User: The target is a STAS domain-containing protein from an unclassified Rhizobium: MPSHPLILPSTLSIRHAATTREQLLATLEKHEAVEVEFPDGCDADLSLIQLIEAARRHADTHGKRLSLKTAANGRVFDVLERGGFLSDMDPAFSQFWLHRKEIQ

The starting binder is this nanobody: QVKLQQSGGGLVQPGGSLRLSCAASESTTSGSLMGWYRQAPGNQRELVATISYHDNTYYADSVKGRFTISRDNAKNTVYLQMNNLEPGDTAVYYCNLLRPNERVEGEDYWGQGTQVTVSS

In silico complex, binder last:
Amino acid sequence: MPSHPLILPSTLSIRHAATTREQLLATLEKHEAVEVEFPDGCDADLSLIQLIEAARRHADTHGKRLSLKTAANGRVFDVLERGGFLSDMDPAFSQFWLHRKEIQ
Amino acid sequence: QVKLQQSGGGLVQPGGSLRLSCAASESTTSGSLMGWYRQAPGNQRELVATISYHDNTYYADSVKGRFTISRDNAKNTVYLQMNNLEPGDTAVYYCNLLRPNERVEGEDYWGQGTQVTVSS
Repeated sequence: MPSHPLILPSTLSIRHAATTREQLLATLEKHEAVEVEFPDGCDADLSLIQLIEAARRHADTHGKRLSLKTAANGRVFDVLERGGFLSDMDPAFSQFWLHRKEIQ
Repeated sequence: QVKLQQSGGGLVQPGGSLRLSCAASESTTSGSLMGWYRQAPGNQRELVATISYHDNTYYADSVKGRFTISRDNAKNTVYLQMNNLEPGDTAVYYCNLLRPNERVEGEDYWGQGTQVTVSS
């Protein structure tokens, strides 16, 4: 099934977290599968990572799918590393954030 | 593109130690992730350990406390020190490099594989 694209604004820091949360949840309410895109050069911090992780759990609880258009890169990847998330790399995390596929 | 040359491995008795090396043909940059996977006959390839450019490390539960991943940026090389080896560690070990800041989706680099055999 095709995913519904959700292109987030460039302003994704904690100052805008409530707006970002509303947009994520509203889109997940309307669609069975959502594909999030972070614009190049977005203003991201730790709050974005935590919000996306919460959205993943929310989607799982409601039988929905959340994915990223591209693997985490640029600012988003730097925040993942600085936040220590790369020290908890289970397969689900790796598939979601880094688009790591299982090799046959 | 990037080539990963592995070395090390071999036959060892239970309780023994081995050190695997993986040299990359290009300098690694921030935003890269290197690691080791292993595959035993008839099984899927499983993640063993990873290390980020800034030394964030991850270990699978089955190897935690026995294996140590490290890197030497001057040599573009990652190492896997394997201590207290068990027969269940027998597998082909593959080095992996992921460069998330590359624009090509799904671009992983893999080493050629190194056999590790643990038998009494």

Where do they meet?

Model: The nanobody's CDR2 loop lies against target Glu81 and Leu86 through Met89, while CDR3 reaches target Phe77, Leu98 and Arg100. Numbering is sequential along each chain, not by an antibody scheme. The structures are modeled, and every binding outcome is a prediction drawn from them, not a measurement.

User: What does G31F/N96E do?

Model: Predicted affinity decreases sharply, and no reliable pose emerges. Binder Gly31 in CDR1 only grazes the target, but Asn96 in CDR3 hydrogen-bonds to target Arg100. Glutamate could in principle pair with arginine, so the cause is unclear. The start remains the reference, the best design so far.

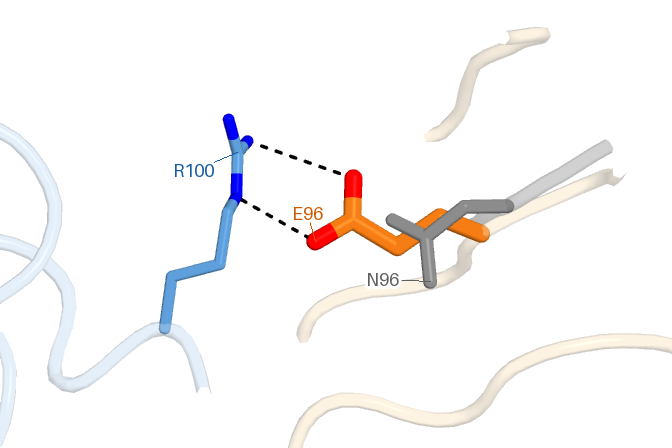
N96E beside target Arg100, with the old side chain gray, the new one orange and the target blue. Here and below, any dashes link polar atoms that lie close in one sampled model; the description keeps to bonds found in a majority of the models.

User: And Y53D/N96T/L98Y?

Model: This step is computed to be unfavorable, with no trustworthy pose. It alters binder Asn96 and Leu98, both touching target Arg100, and may put an acid in CDR2 near target Glu81. Any of these could matter.

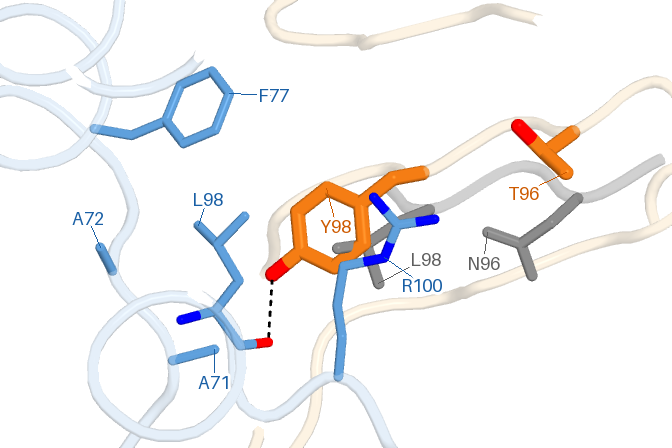
L98Y and N96T with target Phe77, Leu98 and Arg100.

User: What about N56I/L98Y?

Model: It gives a predicted gain and becomes the reference. In CDR2, Ile56 extends the asparagine's contact with target Leu86 to Ser87. Binder Tyr98 still rests against target Leu98 and Arg100, and adds a hydrogen bond to that leucine's backbone. Either change may outweigh two apparent costs: binder Asn101 loses its bond to target Gly74, and binder Glu102 nears the like-charged target Asp40.

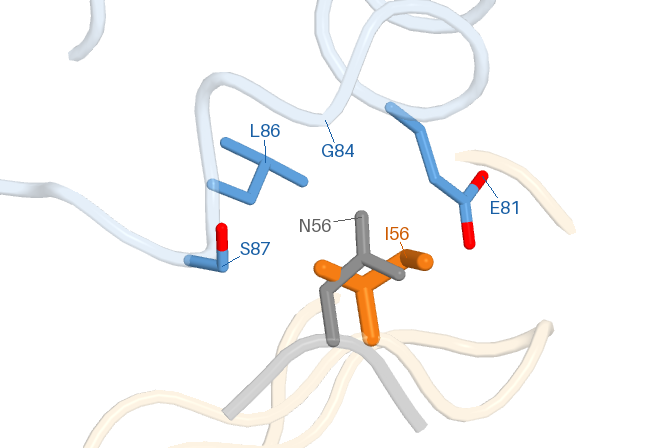
N56I with target Glu81, Leu86 and Ser87.

User: How does Y58W/E102P fare?

Model: Predicted affinity holds level, so neither change is kept. Trp58 in CDR2 covers target Ser87, Asp88 and Met89, as tyrosine does. Pro102 in CDR3 removes the acid near target Asp40 and touches target Asn73, without net benefit here.

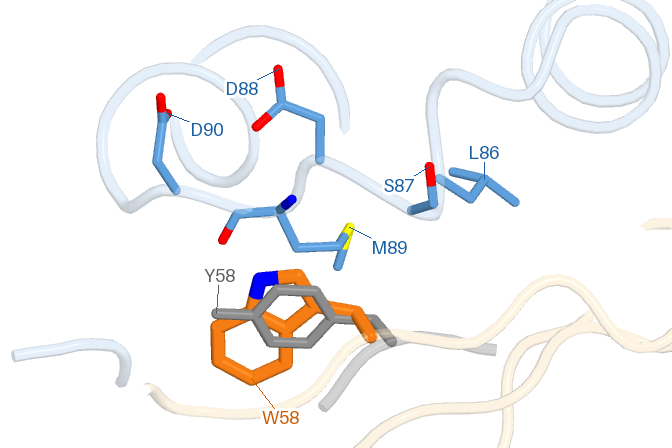
Y58W with target Ser87, Asp88 and Met89.

User: And Y58W/G106P?

Model: This pair is predicted to improve binding and joins the reference. Binder Trp58 now also hydrogen-bonds to the backbone of target Met89. Pro106 meets target Ala71, where glycine has no lasting contact, and may stiffen CDR3. Neither change can be credited alone.

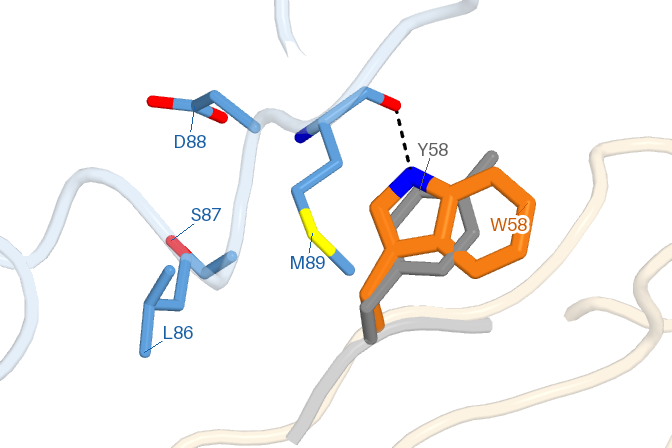
Y58W with target Leu86 through Met89.

User: What happens with Y98F/P100F?

Model: A large predicted loss follows. Binder Phe98 lacks the hydroxyl that bonds to target Leu98. Binder Pro100 rests on target Phe77, whereas the bulkier phenylalanine lies along target Ala71 to Asn73. Removing proline may also reshape CDR3.

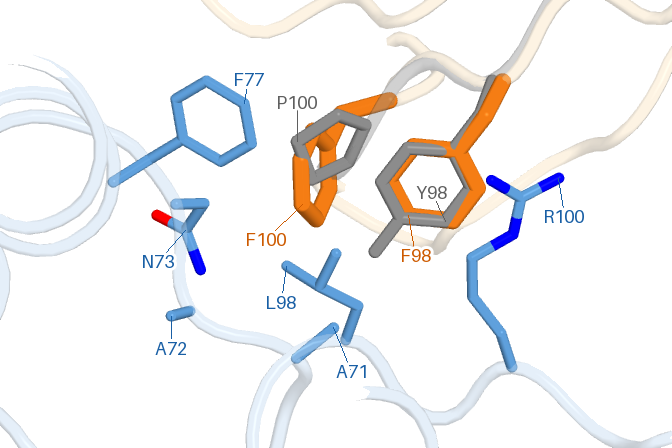
P100F and Y98F with target Ala71, Asn73, Phe77 and Leu98.

User: What about L33R/T57A?

Model: It is expected to hurt badly, and the pose is uncertain. In the reference, Leu33 of CDR1 lies against target Phe77, while Thr57 of CDR2 only skims target Leu86 and Ser87. A charge in the leucine's nonpolar surroundings is a plausible cause.

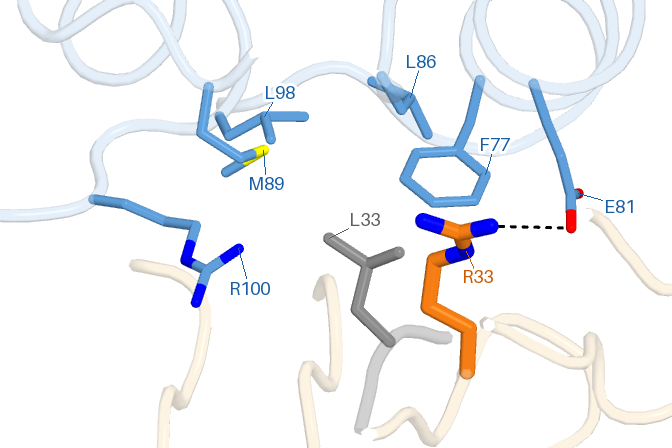
L33R with target Phe77, Glu81 and Met89.

User: And S32I/P100L?

Model: Predicted affinity decreases. Ile32 in CDR1 makes fuller contact with target Phe77 than serine does, but binder Leu100 leaves that ring for target Ala71 and Asn73. The nanobody shifts, and its His54 loses a backbone hydrogen bond to target Glu81. The new packing apparently fails to compensate.

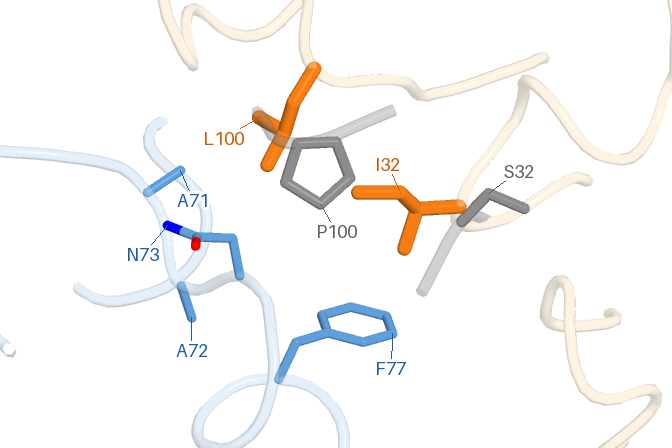
P100L and S32I with target Ala71, Asn73 and Phe77.

User: What does S32K/N96Y/D108I do?

Model: It is predicted to impair binding severely. Target Arg100 loses its salt bridge with binder Asp108 and its hydrogen bonds with binder Asn96 and Tyr37. Binder position 32 stays marginal, so stripping the arginine of polar partners is the likelier explanation.

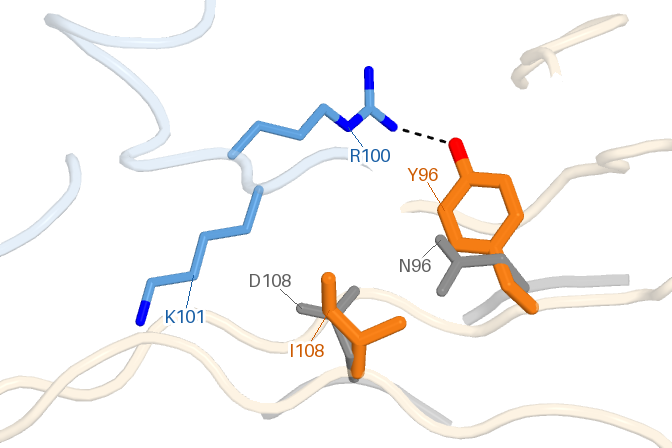
N96Y and D108I with target Arg100 and Lys101.

User: How about E105H/P106S?

Model: Computed binding is essentially unchanged, and the reference stands. Neither residue at CDR3 position 105 holds a target contact. Binder Ser106 only brushes target Ala71, while framework Tyr37 gains a hydrogen bond to target Glu102. The proline's packing therefore looks dispensable here.

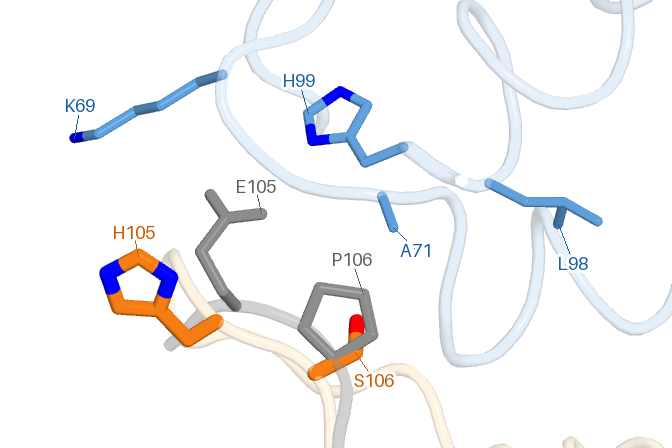
P106S and E105H with target Ala71 and His99.

User: And Y98I/P106S?

Model: This is computed to be strongly unfavorable, with no dependable pose. Since P106S is tolerated in the previous step, suspicion falls on binder Ile98. Its short, branched side chain may fit target Leu98 and Arg100 less well than a flat ring.

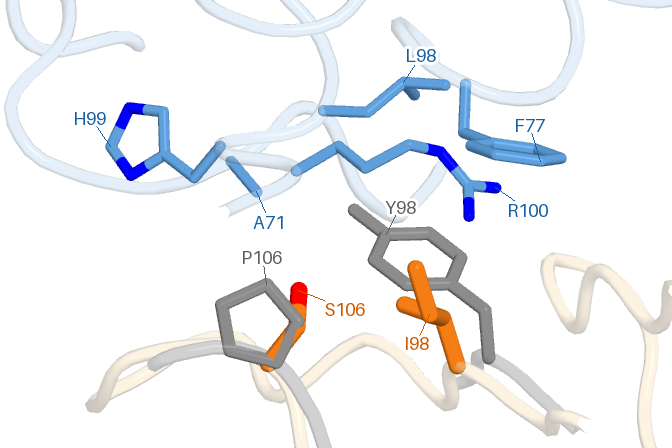
Y98I and P106S with target Ala71, Leu98 and Arg100.

User: What comes of S52H/E102R?

Model: Predicted affinity decreases steeply. In CDR2, His52 touches target Glu81 but lacks serine's hydrogen bond, and neighboring His54 loses its backbone bond to the same glutamate. The larger ring may crowd this spot, though binder Arg102, now against target Asn73, could contribute.

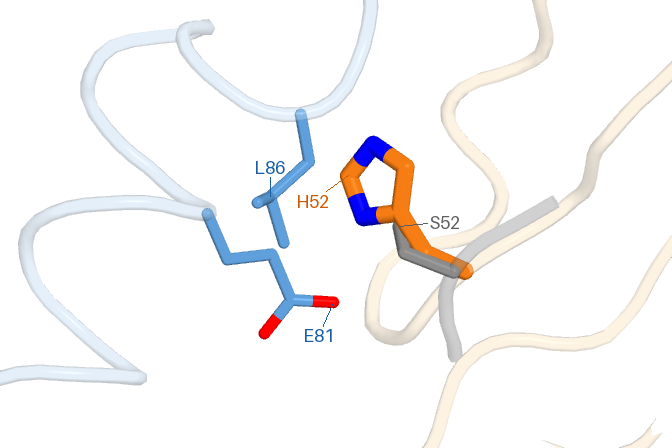
S52H with target Glu81 and Leu86.

User: And S32R/L33K/Y53W?

Model: The predicted loss is large, and the binder cannot be placed reliably. Binder Ser32 and Tyr53 hardly touch the target in the reference, but Leu33 contacts target Phe77. As with L33R, a charge there may be the problem, although the accompanying changes prevent certainty.

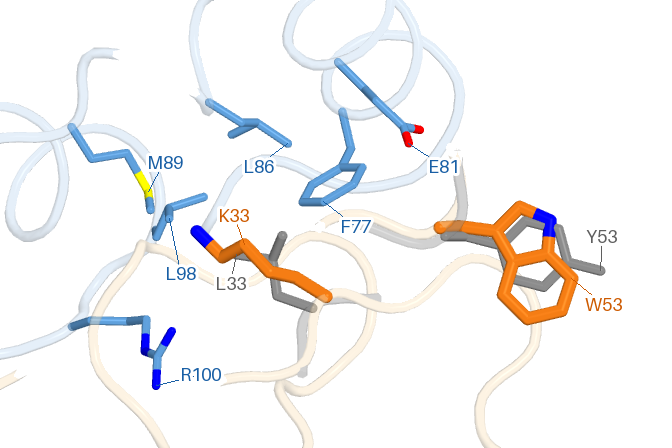
L33K and Y53W laid onto the earlier design's pose, with target Phe77, Glu81 and Met89.

User: What about Y98F/N101L/E102P?

Model: Predicted affinity increases, and all three CDR3 changes enter the reference. Phe98 gives up its hydrogen bond but stays against target Leu98 and Arg100. Leu101, like asparagine, just grazes target Asn73, while Pro102 rests on it and removes the acid near target Asp40. Framework Tyr37 and Glu46 gain contacts with target Glu102 and Ile103, respectively, though binder Leu33 leaves target Phe77 and binder Trp58 loses its hydrogen bond. Charge relief and the framework contacts may both contribute.

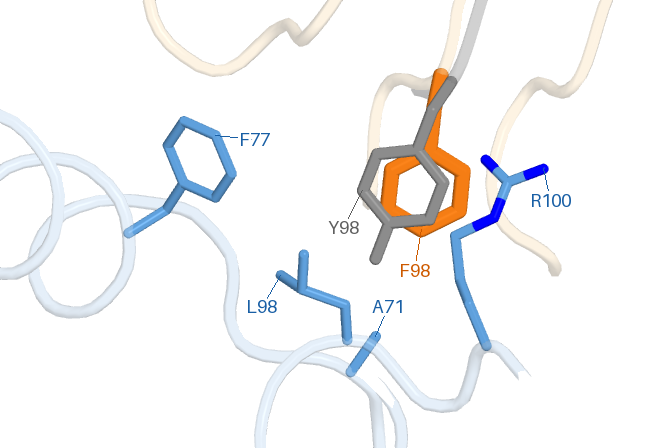
Y98F with target Phe77, Leu98 and Arg100.

User: How does H54Y/P100L fare?

Model: It is expected to hurt greatly. Binder Tyr54 trades histidine's side-chain hydrogen bond to target Glu81 for one to target Arg82. Binder Leu100 touches only target Phe77, whereas the reference's proline also covers target Ala71 to Asn73. Framework contacts with target Glu102 and Ile103 are lost too, so several causes are possible.

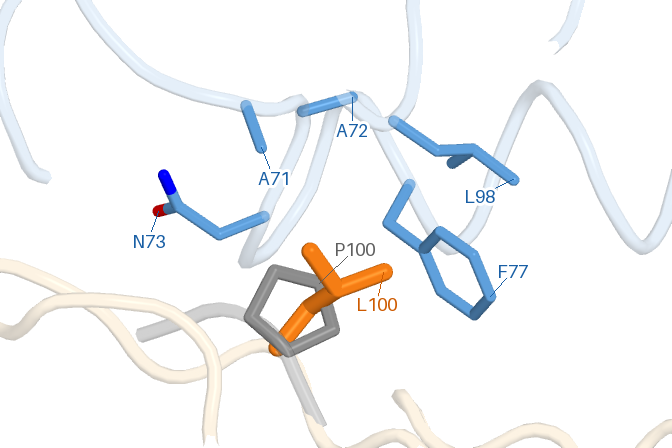
P100L with target Ala71, Ala72, Asn73 and Phe77.

User: And F98Y/E105P?

Model: The prediction is neutral, so the reference stays. Binder Tyr98 regains its bond to target Leu98, and binder position 105 still has no stable partner. Some framework contacts with target Glu102 and Ile103 disappear, perhaps offsetting the bond.

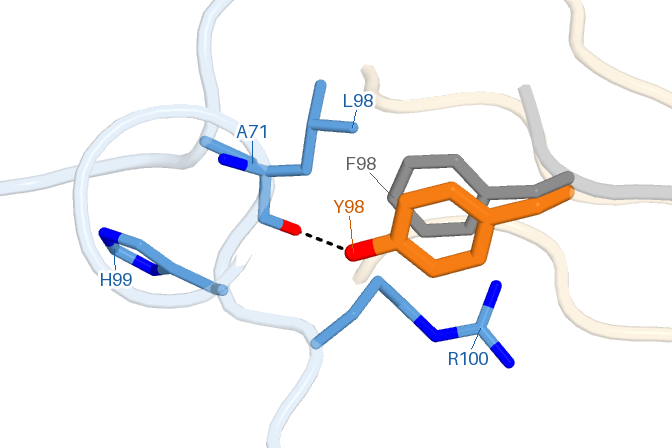
F98Y with target Leu98, His99 and Arg100.

User: What does I56A/F98Y do?

Model: Expected affinity stays about the same, and the pair is not kept. Binder Ala56 largely loses contact with target Leu86 and Ser87. Hydrogen bonds from binder Thr57, Trp58 and Tyr98 to target Ser87, Met89 and Leu98, respectively, may make up the difference.

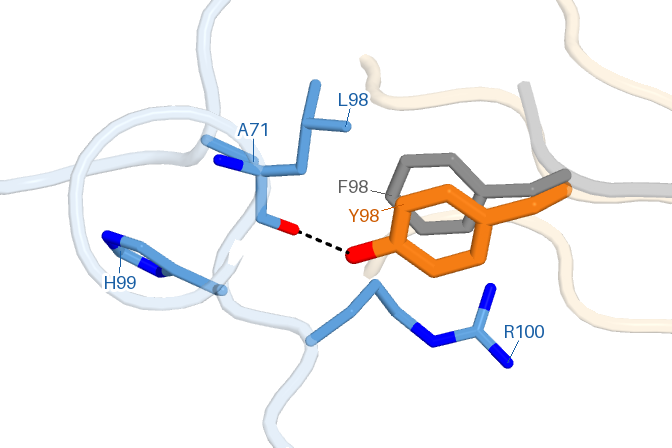
F98Y with target Ala71, Leu98 and Arg100.

User: And F98Y/P102E?

Model: This step is predicted to impair binding. Binder Tyr98 again bonds to target Leu98, but binder Glu102 exchanges proline's contact with target Asn73 for a place beside target Asp40, and some framework contacts vanish. F98Y appears in two neutral steps, which points to repulsion between the acids. The effect seems to depend on context, since Y58W/E102P brings no predicted gain.

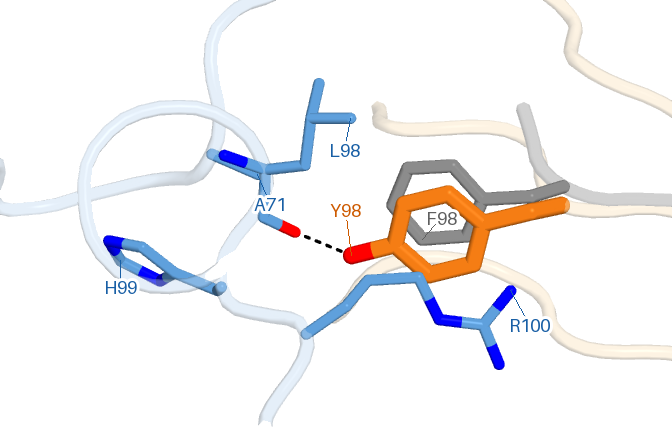
F98Y with target Leu98 and Arg100.

User: Which design is best overall?

Model: The one carrying N56I/Y58W/L98F/N101L/E102P/G106P, a large predicted gain over the start, with a confidently modeled interface: QVKLQQSGGGLVQPGGSLRLSCAASESTTSGSLMGWYRQAPGNQRELVATISYHDITWYADSVKGRFTISRDNAKNTVYLQMNNLEPGDTAVYYCNLFRPLPRVEPEDYWGQGTQVTVSS

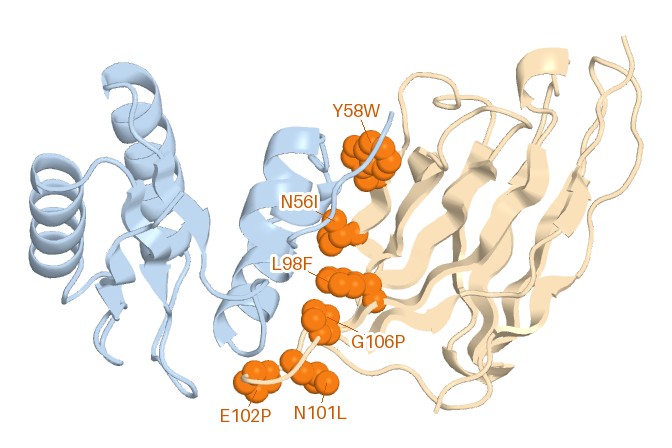
The final complex, with the target pale blue, the binder pale orange and side chains that differ from the start as orange spheres.

User: What does this target want from a binder?

Model: The predictions favor polar partners for two charged target residues: a small Ser52 and His54 for target Glu81, and Asn96 and an acidic Asp108 for target Arg100. They also favor phenylalanine or tyrosine at binder position 98, against target Leu98 and Arg100, and a compact Pro100 against target Phe77 and Ala71 to Asn73.

Around that core, binder Ile56 and Trp58 cover target Leu86 to Met89, though alanine at 56 can be tolerated. Binder Pro102 meets target Asn73, binder Arg103 forms a salt bridge with target Asp40, and the framework holds target Glu102 and Ile103. Binder positions 105 and 106 look permissive.

In the binder, the predictions argue against a positive charge at 33, bulk at 52, isoleucine at 98, replacing Pro100, an acid near target Asp40, and removing the partners of target Arg100. Because the changes come in groups, each of these preferences remains an inference.